Q: The target is a bacterial Peptidase M15A C-terminal domain-containing protein.

Target sequence: MNLSTHFSFEELTLSDTAVRAGIDNTPPGQLMPNLVRLAAGLELVRAALGNKPIHVTSGFRSARLNQMLGGSKHSMHTRGLAADILCPQFGTPLEVCEQIARSGLAFDQVIHEFGRWCHVGFAEEGQERRNELLTIRSAASGYELGLRTI

Starting minibinder sequence: RELTPEERQEEIDRYTKEHDAWLILRSLGYEILKEEYEDKKFYFEAYRKDGEYRKIIVDKDLNIEVL

Backbone model:
């Protein structure tokens, strides 16, 4: 089922990890408005990246999947409002983060994670956007303000 | 050169599994220093806060072997 021109429900919810672990990663129906918002936000990201294909490496995570992956209990992934992405035809993960940050599109959070992907999150309807830009280099270092080289 | 549809799907599968492997190892307390990918397996050199460097293999099914 397509949620937007380039992003489907399956693409934002499918997890091979969940399948192999026997975890149901079907979002509750009340999160469908959030997933539609995420897809619409990712369309803006795609446009900012020159309409290059986006690989969604992680979208919605059920509470069980998120726990298995070591995610925060309050992760935006569990609310259907974040995706971890790559766009190899555009550039490196840092370059993807930087382009989103300077594009003027409305986002809540962009994180350069481990030098390996871009985490982008969008605010829920009615909530104030934080416009956060963060980097995490390692588990020990924690989060740093700004988009940084690793 | 452009990738075939099969090559592109394999690239997506690699990226998705690498993503989850990184998160799982991080949740177990590892700091990853090096990563190699060969024959659908990931080979990590990693460090725990309390100890020595370890070599870790993560296979295509995300089974983890700490050497």
């Amino acid at each position: 089922m397509n949620l937007s021109t380039h992003f489907s429900f399956e693409e934002l919810t499918l997890s091979d990890t969940a399948v192999r672990a026997g975890i149901d990663n079907t979002p509750p129906g009340q999160l469908m408005p959030n997933l539609v918002r995420l897809a619409a936000g990712l369309e803006l990201v795609r446009a900012a990246l020159g309409n290059k294909p986006i690989h969604v490496t992680s979208g919605f995570r059920s509470a069980r999947l998120n726990q298995m992956l070591g995610g925060s209990k309050h992760s935006m992934h569990t609310r259907g409002l974040a995706a971890d992405i790559l766009c190899p035809q555009f550039g490196t993960p840092l370059e993807v983060c930087e382009q989103i940050a300077r594009s003027g599109l409305a986002f809540d959070q962009v994180i350069h994670e481990f030098g390996r992907w871009c985490h982008v999150g969008f605010a829920e309807e009615g909530q104030e956007r934080r416009n956060e830009l963060l980097t995490i280099r390692s588990a020990a270092s924690g989060y740093e303000l700004g988009l940084r080289t690793i | 050169r452009e990738l075939t549809p099969e090559e592109r799907q394999e690239e997506i599968d690699r990226y998705t599994k690498e993503h989850d492997a990184w998160l799982i190892l991080r949740s177990l307390g590892y700091e990853i220093l090096k990563e190699e990918y060969e024959d659908k397996k990931f080979y990590f050199e990693a460090y725990r806060k309390d100890g020595e460097y370890r070599k870790i293999i993560v296979d295509k099914d995300l089974n983890i072997e700490v050497l």

A: All structures and binding effects here are computed predictions, not experimental measurements.

Q: The first step puts valine in place of the binder's Glu11, a first-helix residue that grazes target His55. Is this predicted to strengthen or weaken binding?

A: It is predicted to weaken it, so the starting design remains the current lead. Valine also just brushes target His55, and the small contact shifts elsewhere do not explain the loss.

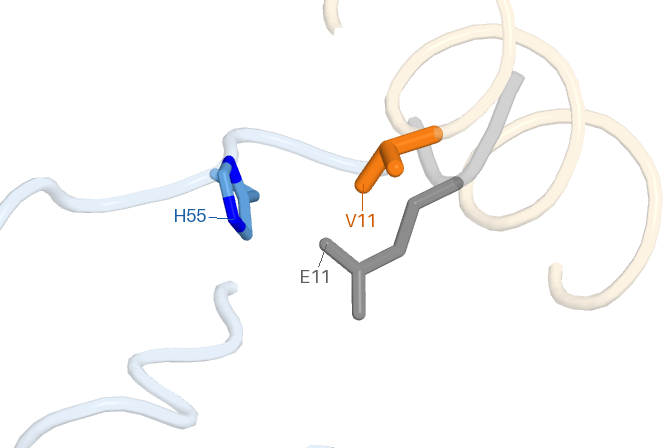
Valine (orange) in place of binder Glu11 (gray), with target His55 (blue). Here and below, any dashes link polar atoms that lie close in one sampled model; the text counts only contacts that most of the models share.

Q: Next come tyrosine in place of His19 and tryptophan in place of Arg26, on the same binder helix. His19 hydrogen-bonds to target Asp84 and nestles against Thr57, Ser58 and Trp117; Arg26 rests on target Phe114 and Ala139. What is the impact on binding?

A: Predicted binding strength falls sharply, and both mutations are dropped. No reliable bound arrangement emerges. Tyrosine may be too large for the histidine's site, but neither mutation can be blamed individually.

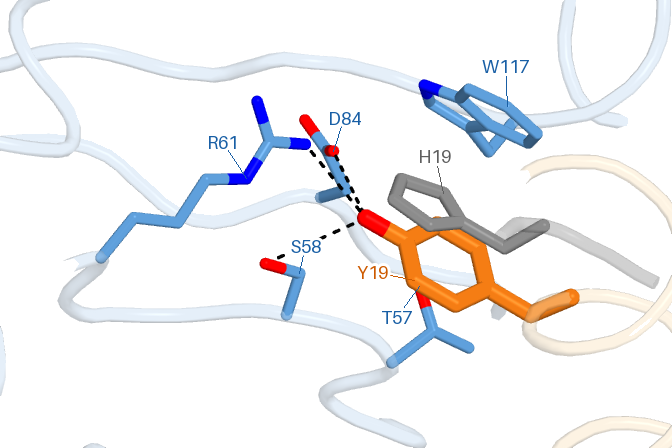
Tyrosine in place of binder His19, with target Thr57, Ser58, Arg61, Asp84 and Trp117.

Q: The binder's helical Ser27 skims target Met68, Leu69 and Gly70, while its first-strand Glu31 hydrogen-bonds to target Ser138. What affinity change is expected with asparagine in place of Ser27 and tyrosine in place of Glu31?

A: A predicted decrease, so neither is kept. Asparagine meets target Gly70, and tyrosine lies against target Ser138 and Ala140. The lost hydrogen bond may matter, although the paired mutations leave the cause open.

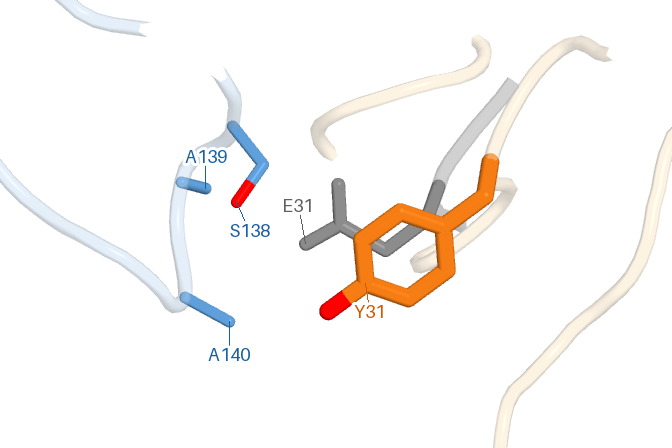
Tyrosine in place of binder Glu31, with target Ser138, Ala139 and Ala140.

Q: Early in the binder's helix, Arg8 only just reaches target His55 and Gln89. Does lysine in place of Arg8 sacrifice binding strength?

A: No, modelled strength is preserved, and the current lead stands. Lysine keeps the positive charge but has no lasting target contact, suggesting that arginine's glancing contacts contribute little.

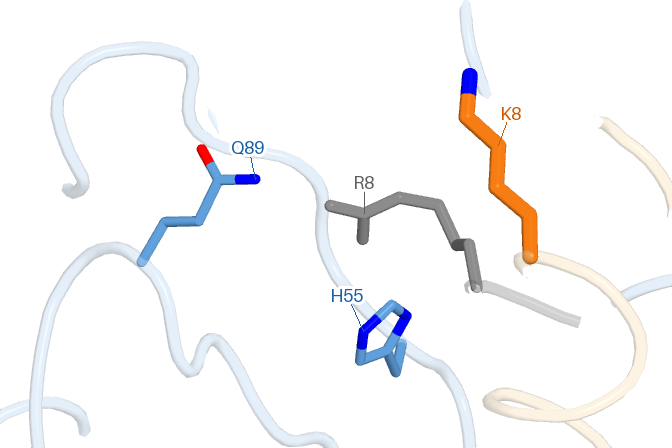
Lysine in place of binder Arg8, with target His55 and Gln89.

Q: The binder's helical Glu18 forms a salt bridge with target Arg116, and its Leu23 sits against target Leu69 and Trp117. Does glutamine in place of Glu18, with methionine in place of Leu23, strengthen or weaken the complex?

A: It is predicted to do neither, and the pair is set aside. Methionine keeps both hydrophobic partners, while glutamine loses steady contact with the target. The salt bridge seems dispensable, unless methionine or shifts elsewhere compensate.

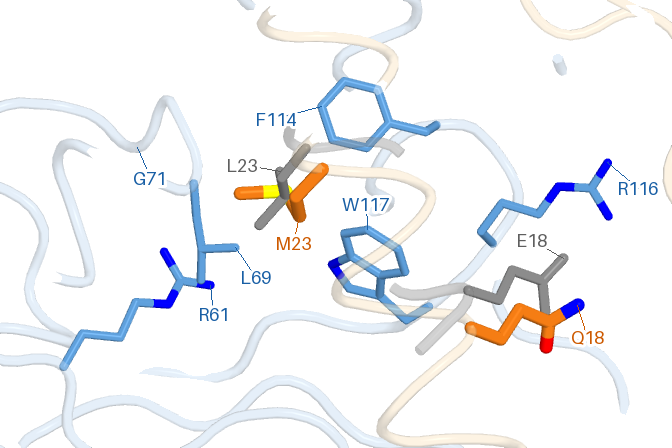
Methionine in place of binder Leu23 and glutamine in place of Glu18, with target Leu69, Arg116 and Trp117.

Q: Is aspartate in place of the binder's Arg26, which leans on target Phe114 and Ala139, predicted to strengthen or weaken binding?

A: It is predicted to strengthen it, and this becomes the current lead. Aspartate touches target Phe114 and Ser138 and hydrogen-bonds to the backbone of Ala139. A short hydrogen-bond acceptor plausibly suits this loop better than a long cation. Binder Thr16, Lys17 and Leu23 also gain contacts with target Thr57, Asp16 and Phe114, respectively, while binder Ile12 leaves target His55.

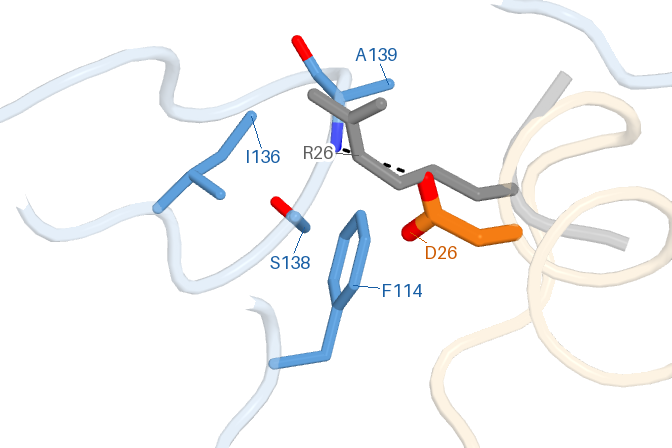
Aspartate in place of binder Arg26, with target Phe114, Ile136, Ser138 and Ala139.

Q: Binder His19 sits among target Thr57, Ser58 and Trp117, hydrogen-bonded to Asp84. How does asparagine in place of His19 affect binding strength?

A: Computed strength decreases, so histidine stays. Of those target partners, asparagine retains only Trp117. Although polar, it is probably too short to fill the site and reach Asp84.

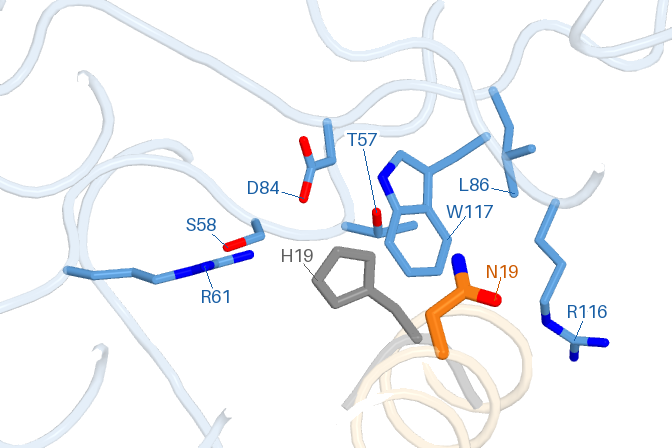
Asparagine in place of binder His19, with target Thr57, Ser58, Asp84 and Trp117.

Q: Ala46, on the binder's second strand, has no consistent contact with the target. What is the expected affinity change for valine in place of Ala46?

A: None to speak of is predicted, and alanine is retained. Valine also stays clear of the target, so its extra bulk presumably offers the interface nothing.

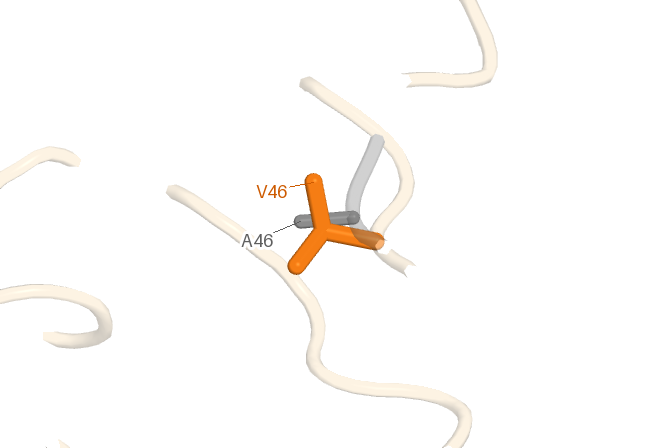
Valine in place of binder Ala46, with no target residue near enough to show.

Q: Glu35, on the binder's first strand, makes a salt bridge with target Arg116. Does valine in place of Glu35 sacrifice binding strength?

A: No, predicted strength improves greatly, making this the current lead. Valine merely grazes target Arg116, and binder Glu11 gains a hydrogen bond to target His55. The contacts hardly explain so large a gain. Valine's branched side chain favors strands, so it may steady the binder's fold.

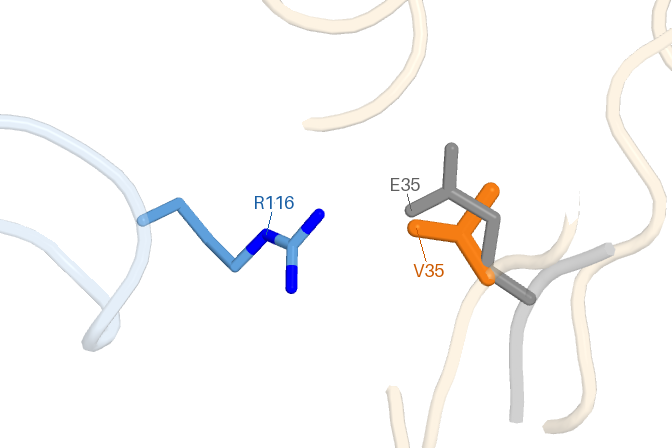
Valine in place of binder Glu35, with target Arg116.

Q: Does glutamine in place of that binder Val35, with its faint touch on target Arg116, strengthen or weaken the complex?

A: It weakens the modelled complex considerably, so valine stays. Glutamine hydrogen-bonds to target Arg116, while binder Asp26 loses its packing against target Ala139. Both glutamate and glutamine engage the arginine yet trail valine, suggesting that shape or strand preference outweighs a polar contact here.

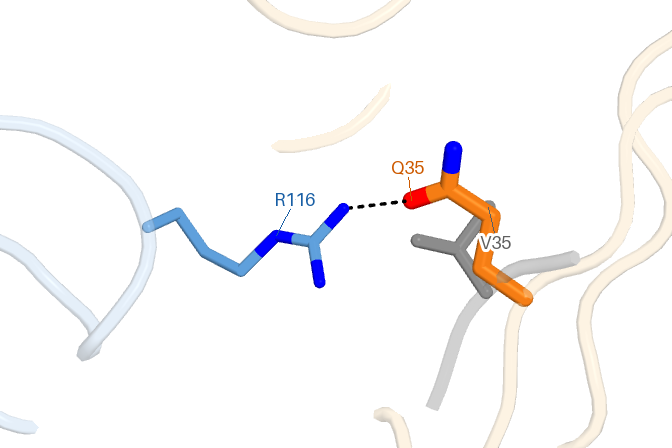
Glutamine in place of binder Val35, with target Arg116.

Q: The binder's helical Ser27 now lightly touches target Leu69 and Gly70. Is proline in place of Ser27 predicted to strengthen or weaken binding?

A: It is predicted to weaken it severely and is discarded. Proline just brushes target Ala139. Binder Glu11 loses its hydrogen bond to target His55, and binder Asp26 its packing against target Ala139, though binder Lys17 gains a salt bridge to target Asp16. Lacking a backbone amide hydrogen, proline probably distorts the helix.

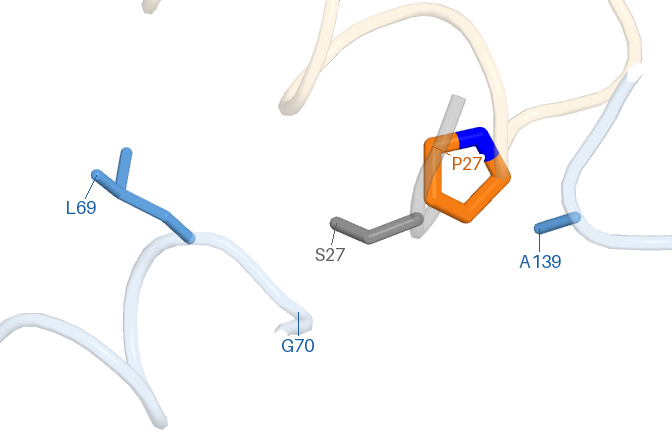
Proline in place of binder Ser27, with target Leu69, Gly70 and Ala139.

Q: In the binder's helix, Glu11 hydrogen-bonds to target His55, and Ile12 has no steady target partner. What is the impact of valine in place of Glu11 together with phenylalanine in place of Ile12?

A: Predicted binding strength increases, and both join the current lead. Valine rests against target His55, phenylalanine meets the target's own Glu11, and binder Lys17 gains a salt bridge to target Asp16. Since valine alone is unfavorable in the starting design, the aromatic ring's reach may be what helps, but no step isolates it.

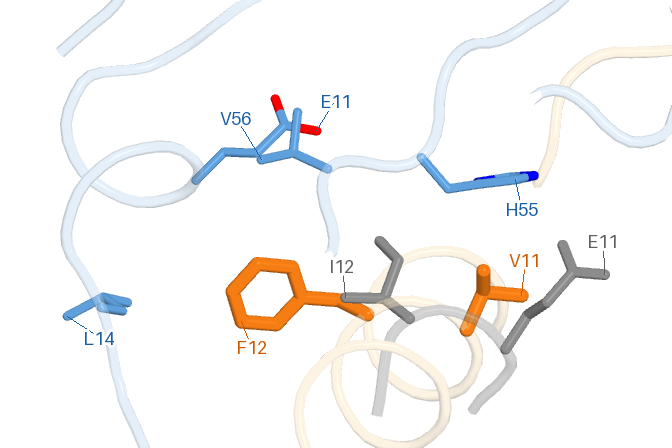
Valine in place of binder Glu11 and phenylalanine in place of Ile12, with target Glu11, Leu14, His55 and Val56.

Q: Binder Asp26 contacts target Phe114, Ser138 and the backbone of Ala139. What affinity change is expected from arginine in place of Asp26?

A: A large predicted decrease, so aspartate is kept. Arginine holds on to target Phe114 alone. This reversal supports the idea that the loop favors a compact side chain able to accept a backbone hydrogen bond.

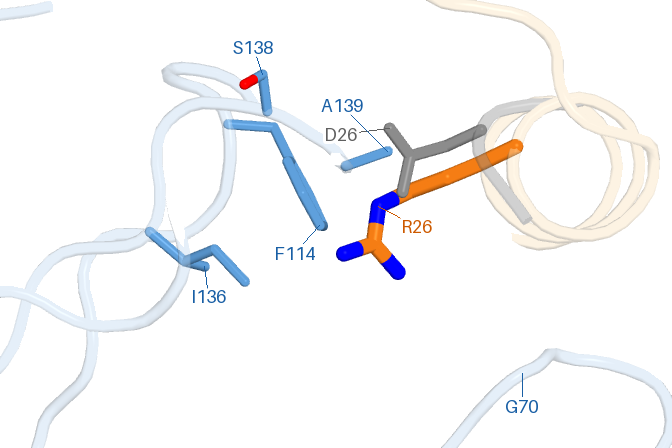
Arginine in place of binder Asp26, with target Phe114, Ser138 and Ala139.

Q: The binder's helical Leu23 lies against target Leu69, Phe114 and Trp117. Does serine in place of Leu23 sacrifice binding strength?

A: No, computed strength is about the same, and the current lead is unchanged. Serine touches only target Leu69. The contacts do not explain why losing two aromatic partners costs so little.

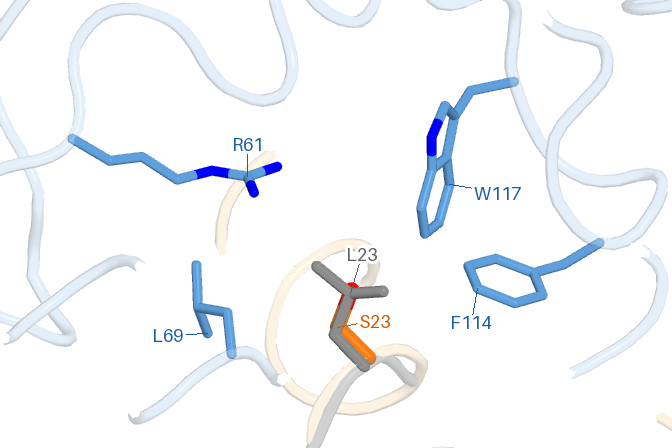
Serine in place of binder Leu23, with target Arg61, Leu69, Phe114 and Trp117.

Q: Midway along the binder's helix, Thr16 rests on target Thr57. Does asparagine in place of Thr16 strengthen or weaken the complex?

A: It greatly weakens the predicted complex and is not kept. Asparagine hydrogen-bonds to the backbone of target Thr57, but binder Val11, Phe12 and Asn63 lose their contacts with target His55, Glu11 and Arg20, respectively. Making the new bond may shift the binder at the expense of other contacts.

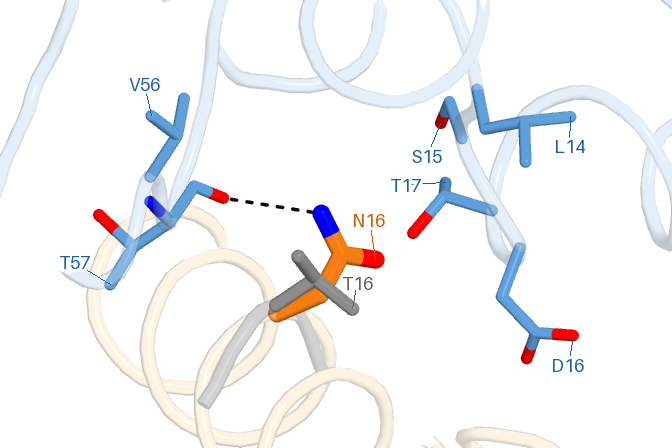
Asparagine in place of binder Thr16, with target Leu14, Ser15, Val56 and Thr57.

Q: The binder's helical Asp13 lies near the similarly charged target Asp16, and its Thr16 touches target Thr57. Is lysine in place of Asp13, with leucine in place of Thr16, predicted to strengthen or weaken binding?

A: It is predicted to weaken it, so both are dropped. Lysine finds no stable target partner, while leucine still meets target Thr57. Binder Phe12 moves from target Glu11 to His55 and Val56, and binder Val11 and Lys17 lose packing contacts. Leucine's bulk may displace the helix, though the mutations' effects cannot be separated.

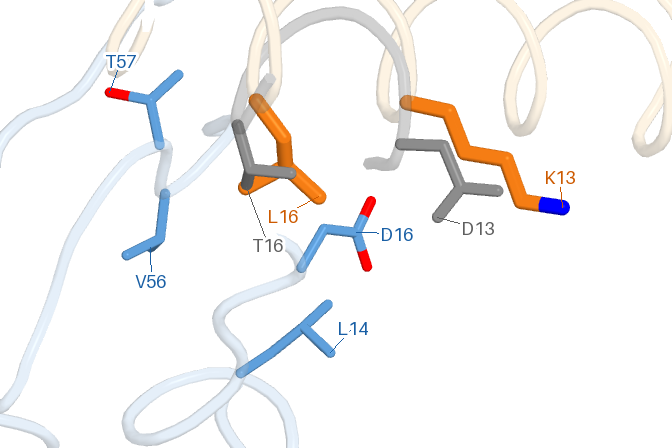
Leucine in place of binder Thr16 and lysine in place of Asp13, with target Leu14, Asp16, Val56 and Thr57.

Q: Asn63, on the binder's fourth strand, hydrogen-bonds to target Arg20. How does glutamine in place of Asn63 affect binding strength?

A: Modelled strength is essentially unaffected, and asparagine stays. Glutamine makes no lasting target contact, and the salt bridge between binder Lys17 and target Asp16 also disappears. Neither interaction appears essential.

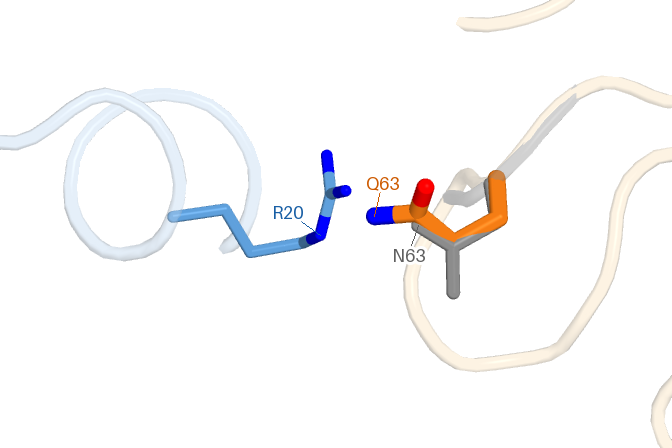
Glutamine in place of binder Asn63, with target Arg20.

Q: Asp61, in a binder loop, hydrogen-bonds through its backbone to target Arg20. What is the expected affinity change for asparagine in place of Asp61?

A: Hardly any is predicted, so the current lead holds. Asparagine lies against target Arg20 and hydrogen-bonds to it, while binder Asn63 loses its bond to that arginine and binder Lys17 brings a like charge close. These changes may roughly cancel.

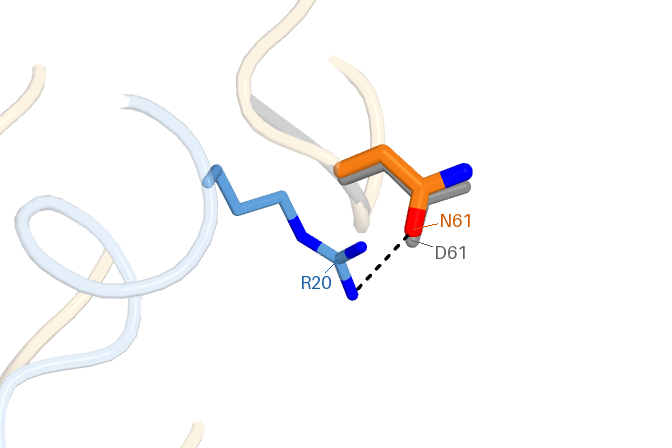
Asparagine in place of binder Asp61, with target Arg20.

Q: Which design comes out best overall?

A: The one with valine in place of Glu11, phenylalanine in place of Ile12, aspartate in place of Arg26 and valine in place of Glu35. It is predicted to bind far better than the start, with a confidently modelled interface.

Its sequence is: RELTPEERQEVFDRYTKEHDAWLILDSLGYEILKVEYEDKKFYFEAYRKDGEYRKIIVDKDLNIEVL

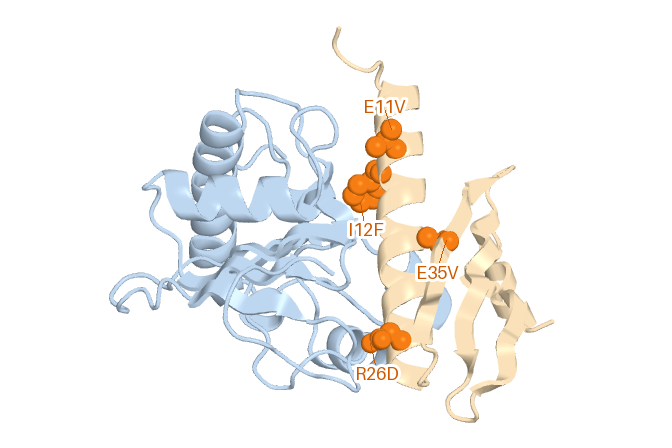
The whole final complex, with the target pale blue, the binder pale orange and the side chains that differ from the start as orange spheres.

Q: What does this target want from a binder?

A: The predictions favor an interface carried mainly by one binder helix. It presents histidine at 19 to bond with target Asp84, aspartate at 26 for the backbone of target Ala139, and a compact threonine at 16 against target Thr57. Valine at 11 and phenylalanine at 12 are favored as a pair, and valine is preferred at strand position 35 despite scant contact.

Binder Tyr15 also covers target His55 and Leu86, binder Trp22 meets target Phe114, Arg116 and Trp117, and binder Asp20 and Ile24 engage target Thr17 and Leu69, respectively, though no step tests these. Binder positions 8, 18, 23, 46, 61 and 63 tolerate the mutations tried.

The predictions argue against proline at 27, arginine at 26, asparagine at 16 or 19, and glutamate or glutamine at 35. An added hydrogen bond or salt bridge is not enough by itself: the favored side chains appear to suit both their site and the binder's own structure.